User: How does a nanobody grip a surface where greasy strand side chains lie among polar groups and charged loops? My target is a bacterial DUF1653 domain-containing protein.

Target: MDRDLRPGDIVRNFKRETVHPDSDLYLYQIIAFATHSETNEKLVIYQALYRPFGVWARPYDMFMSEVDREKYPEISQRYRFEKIEN

Starting nanobody: QVQLVESGGALVQPGGSLRLSCAASGFTSSIVDMRWYRQAPGKEREWVAAIMLPPGIPTYEDSVKGRFTISRDDARNTVYLQMNSLKPEDTAVYYCAAKAIVFSSSSRRPRVKEHWGQGTQVTVSS

Reply: It has to cover nonpolar patches while satisfying the polar groups it buries. All structures and outcomes here are computed predictions, not measurements. Each trial modifies the baseline, meaning the best design so far, and residues are the binder's unless assigned to the target.

User: Is binding impaired by Asp33Pro?

Reply: Yes, predicted binding is impaired. Asp33 in CDR1 hydrogen-bonds to target Gln29, whereas the variant cannot be placed reliably. Proline may distort the local backbone.

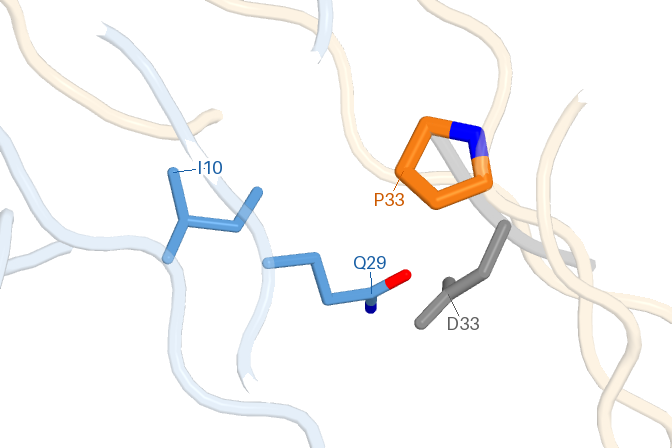
Asp33Pro near target Ile10 and Gln29, with the old side chain gray, the new orange and target residues blue. These views use one predicted model apiece and draw its polar contacts as dashes; the description keeps to bonds found in a majority of the models.

User: Would dropping Ser107Arg/Val112Leu mean missing a better binder?

Reply: No, it is predicted to bind about the same. In CDR3, Arg107 adds a hydrogen bond to the target's Glu17 backbone, and Leu112 reaches target Asn86. Hydrogen bonds to target Gln29 and Gln47 disappear, perhaps cancelling the gains.

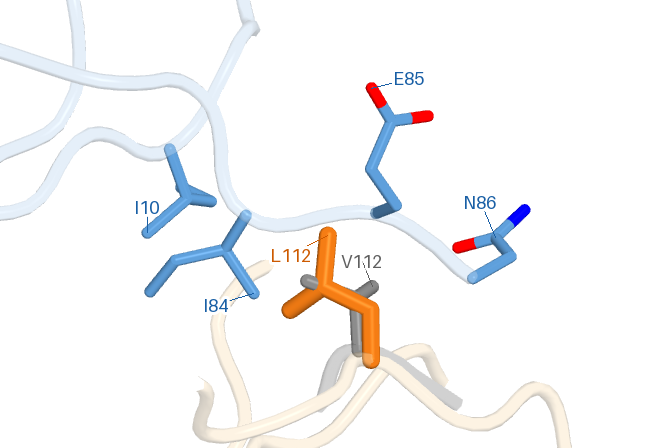
Val112Leu beside target Ile10, Ile84, Glu85 and Asn86.

User: Does Met52Phe/Pro54Leu/Arg109Lys disrupt association?

Reply: No, modelled association is essentially unaffected. In CDR2, Phe52 adds contact with target Gly8, and Leu54 keeps proline's contacts. Lys109 loses arginine's packing against target Arg12 and salt bridge to target Glu82.

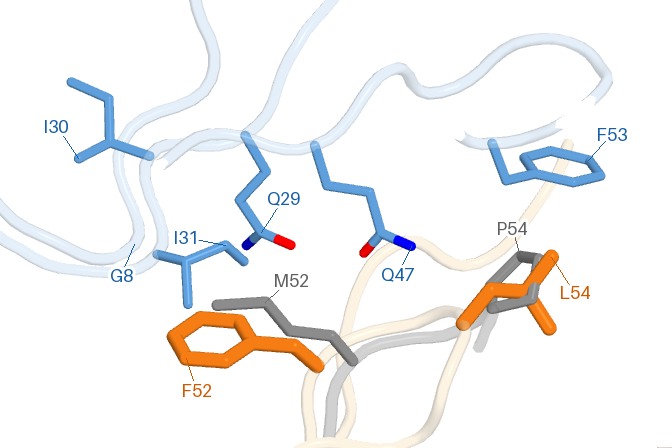
Met52Phe/Pro54Leu among target Gly8, Gln29, Ile31, Gln47 and Phe53.

User: Would swapping the baseline for Phe103Gly/Arg111Thr improve our hit?

Reply: Yes, a predicted improvement, and it becomes the baseline. Gly103 gives up the ring's contacts with target Asp22, Ser23, Asp24 and Leu27, while Thr111 settles against target Asn86. Ser30 and Ser104 now hydrogen-bond to target Asp24, and the Ser104 backbone to target Arg16. CDR3 may be reseating, though neither substitution is tested alone.

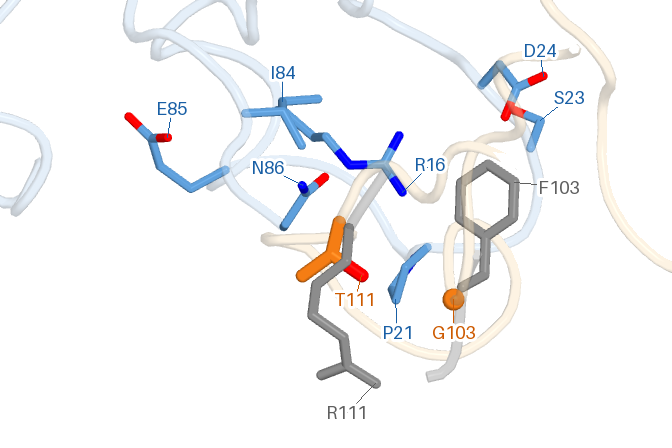
Phe103Gly/Arg111Thr with target Arg16, Ser23, Asp24 and Asn86.

User: Is binding impaired by Met52Tyr/Val112Arg?

Reply: Yes, severely in the prediction, with no dependable pose. Met52 lies against target Gln29 and Gln47, and Val112 against target Ile10 and Ile84. A charge may suit those isoleucines poorly, but tyrosine could also contribute.

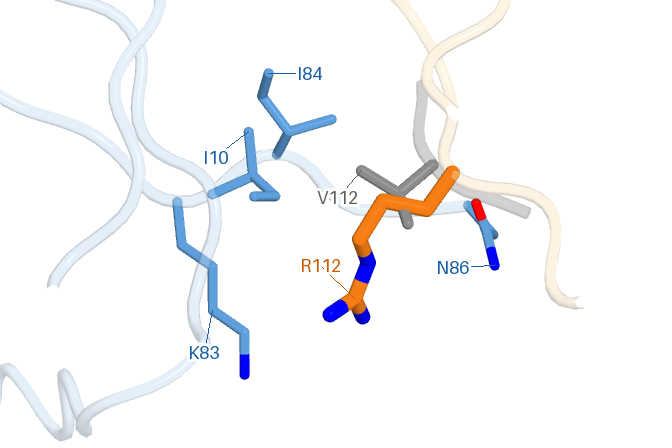
Val112Arg near target Ile10, Lys83, Ile84 and Asn86.

User: If I drop Asp33Leu/Thr111Arg, do I miss a better binder?

Reply: No, predicted binding declines sharply. The side chains meeting target Gln29 and Asn86 are both replaced, and without a trustworthy pose their effects stay unclear.

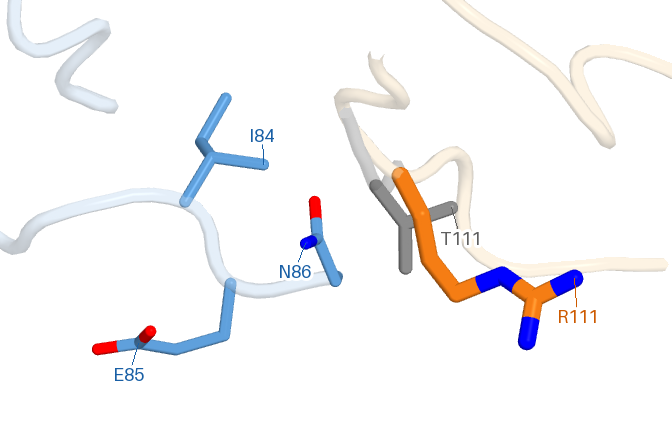
Thr111Arg, overlaid on the earlier design's pose, near target Ile84, Glu85 and Asn86.

User: Does Met52Phe/Pro55Ser/Glu114Gln disrupt association?

Reply: No, computed association is promoted, making this the baseline. Phe52 covers target Gly8, Gln29 and Ile31, and Ser55 replaces proline's packing with a hydrogen bond to target Gln47, plausibly a good match for that amide. Position 114 has no lasting contact either way. Credit belongs to the combination.

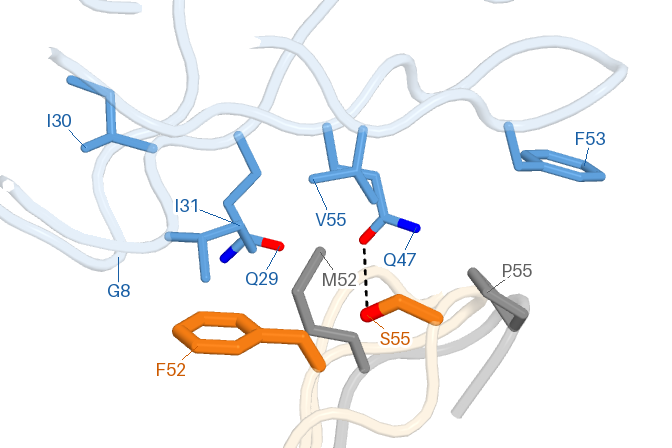
Met52Phe/Pro55Ser beside target Gly8, Gln29, Ile31 and Gln47.

User: Would switching to Arg108Glu improve our hit?

Reply: No, a predicted setback. Arg108 hydrogen-bonds with target Arg16 and the target's Glu17 and Val19 backbone, while glutamate holds no stable contact. Its side chain cannot donate to backbone carbonyls as arginine's can, which probably matters. Val112 also loses its backbone pairing with target Glu85.

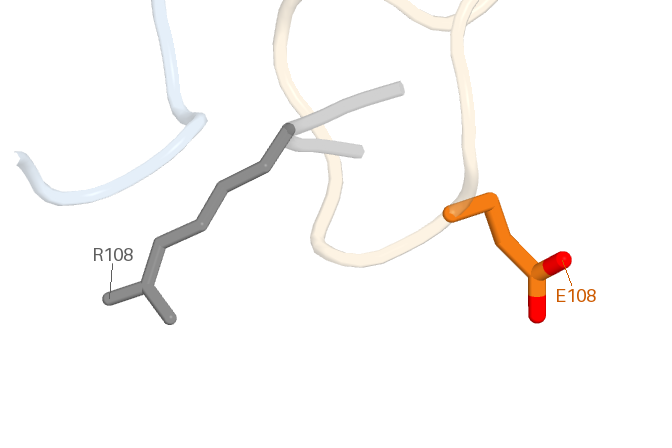
Arg108Glu, with the old binder overlaid on the new pose and no target residue near enough to draw.

User: Is binding impaired by Val32Leu/Ser55Gln?

Reply: Yes, predicted binding is greatly impaired, and no convincing pose emerges. Val32 nestles against target Ile10, Gln29 and Leu49, and Ser55 bonds to target Gln47. Either longer replacement might crowd its site.

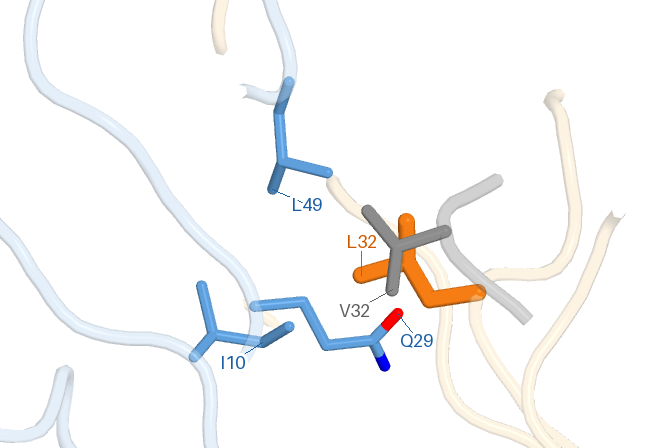
Val32Leu among target Ile10, Gln29 and Leu49.

User: Would leaving out Arg109Asn/Val112Ile cost me a better binder?

Reply: No, expected binding declines. Asn109 hydrogen-bonds to target Arg12, removing a like-charge pairing, but forfeits the salt bridge to target Glu17 and the bond to target Ser76. Ile112 keeps valine's packing, while its backbone bond shifts from target Glu85 to Asn86.

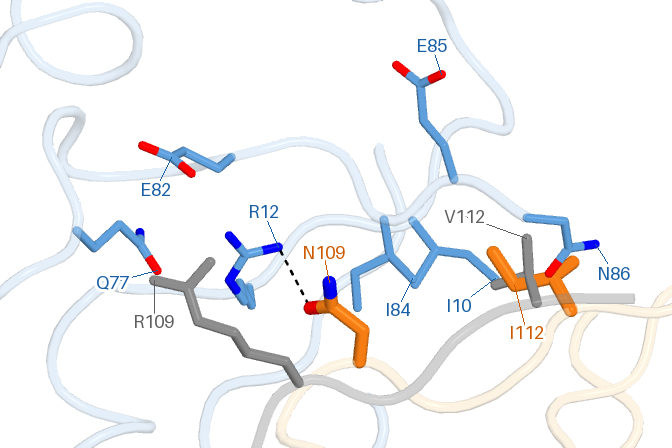
Arg109Asn/Val112Ile near target Ile10, Arg12, Ile84, Glu85 and Asn86.

User: Does Arg109Gln/Pro110Met disrupt association?

Reply: Yes, modelled association is badly disrupted. Gln109 keeps none of arginine's contacts, and Met110 leaves proline's seat on target Arg16 and Leu27 for target Asp22. Ser104 loses its hydrogen bonds too, suggesting a wider disturbance of CDR3.

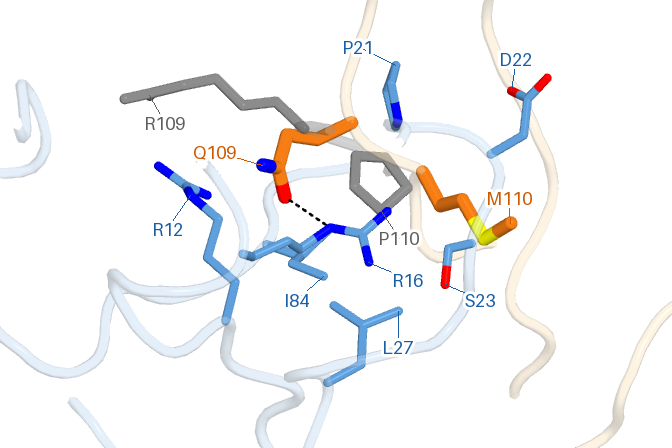
Arg109Gln/Pro110Met with target Arg12, Arg16, Asp22 and Leu27.

User: Would adopting Ser105Gly/Thr111Pro/Val112Ile improve our hit?

Reply: No, a large predicted setback, with no reliable placement. The original residues touch target Asp22, Asn86 and the Ile10 and Ile84 patch, respectively. Proline might upset the neighboring backbone pairing with target Glu85, but its effect isn't isolated.

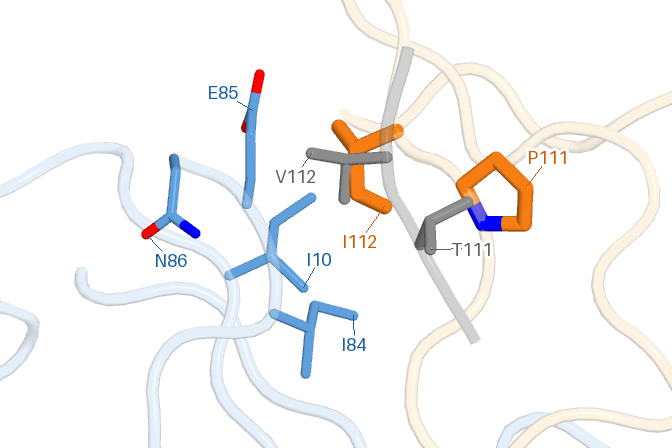
Thr111Pro/Val112Ile beside target Ile10, Ile84, Glu85 and Asn86.

User: Is binding impaired by Pro110Leu/Val112Ser?

Reply: Yes, computed binding is impaired. Leu110 retains target Leu27 but loses target Arg16. Ser112 only grazes the target isoleucines that valine covers, and its backbone pairing is gone. Serine is probably too small and polar here.

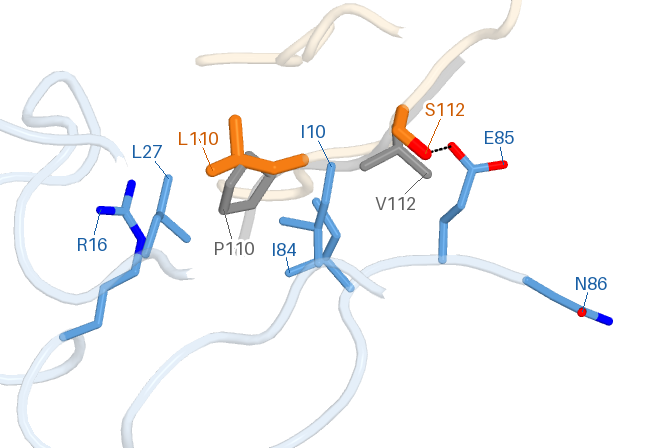
Pro110Leu/Val112Ser near target Ile10, Arg16, Leu27 and Ile84.

User: Would discarding Phe52Leu/Gly103Phe mean missing a better binder?

Reply: No, predicted binding is about the same, so the baseline stays. Phe103 regains its contacts around target Asp24, while Leu52 loses target Ile31 and Asp33 its bond to target Gln29. These may balance out.

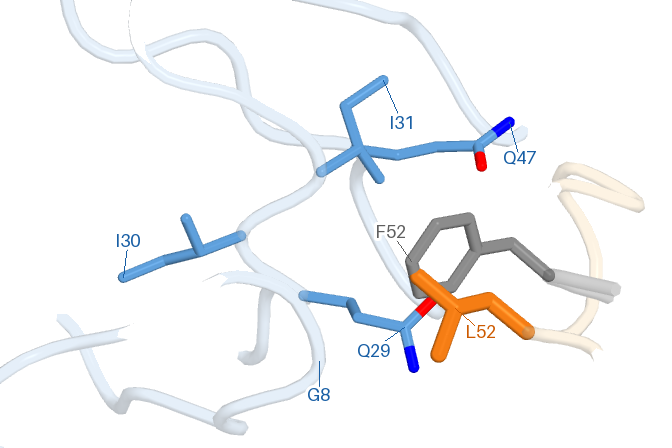
Phe52Leu beside target Gly8, Gln29, Ile31 and Gln47.

User: Does Arg35Ile disrupt association?

Reply: Yes, predicted association is disrupted. Arg35 merely brushes target Gly8 and Gln29, yet the variant docks differently, with Ile35 against target Pro21. The contacts don't explain the shift.

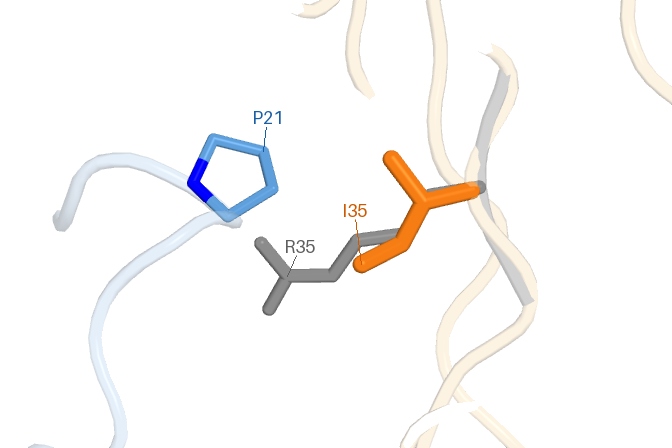
Arg35Ile near target Pro21, with the old binder overlaid on the new pose.

User: Would swapping the baseline for Asp33Glu improve our hit?

Reply: Yes, a modelled improvement that is carried forward. Glu33 loses the bond to target Gln29 and only skims target Gly8. The Val32 backbone bonds to that glutamine instead, Phe52 trades target Ile31 for Pro7, and Ser55 releases target Gln47. These exchanges don't clearly account for the gain.

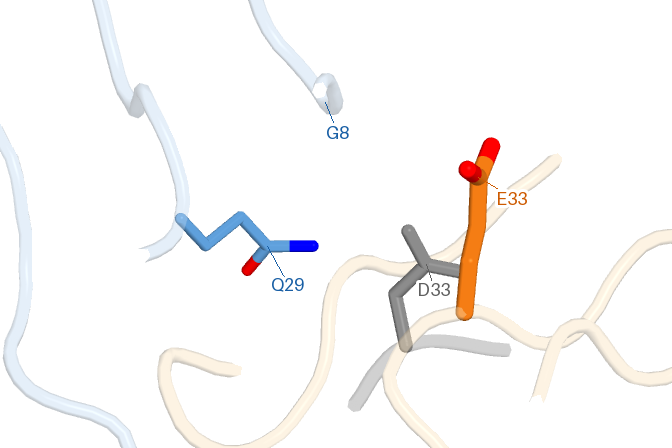
Asp33Glu beside target Gly8 and Gln29.

User: Is binding impaired by Phe52Met/Ser105Tyr?

Reply: Not at all; predicted binding is enhanced, and both substitutions are kept. Met52 retains target Pro7, Gly8 and Gln29 and recovers target Ile31. Tyr105 rests on target Asp22 and Ser23, which serine hardly reaches. Methionine's flexibility, tyrosine's breadth or both may help.

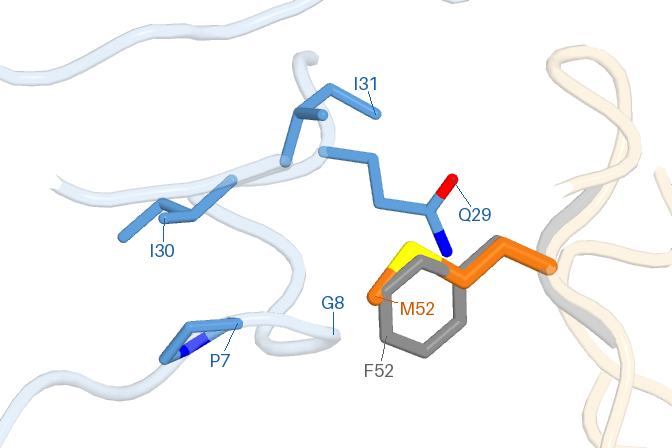
Phe52Met among target Pro7, Gly8, Gln29 and Ile31.

User: Which design is best overall?

Reply: That last one, carrying Asp33Glu/Pro55Ser/Phe103Gly/Ser105Tyr/Arg111Thr/Glu114Gln. It is predicted to bind far better than the start, with a confidently modelled interface.

Final nanobody: QVQLVESGGALVQPGGSLRLSCAASGFTSSIVEMRWYRQAPGKEREWVAAIMLPSGIPTYEDSVKGRFTISRDDARNTVYLQMNSLKPEDTAVYYCAAKAIVGSYSSRRPTVKQHWGQGTQVTVSS

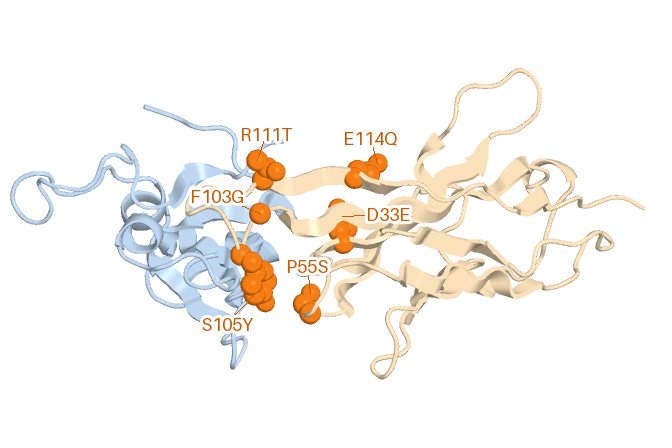
The final complex, with the target pale blue, the binder pale orange and side chains differing from the start as orange spheres.

User: What does this target want from a binder?

Reply: The predictions favor nonpolar cover for its strands: Val32 on target Ile10 and Leu49, methionine or phenylalanine at 52 over target Gly8 and Gln29, and Val112 on target Ile10 and Ile84, its backbone paired with target Glu85.

Around target Arg16 through Asp24, they favor hydrogen bonds from Ser30, Ser104 and Arg108, a salt bridge from Arg109, and packing from Pro110 and Tyr105. Gly103 and Thr111 are favored as a pair, and glutamate is preferred at 33 despite little direct contact.

They argue against proline at 33, isoleucine at 35 and glutamate at 108. Less certainly, because the substitutions come in groups, they discourage polar or charged residues at 112, lengthening 32 and 55 together, and replacing Pro110.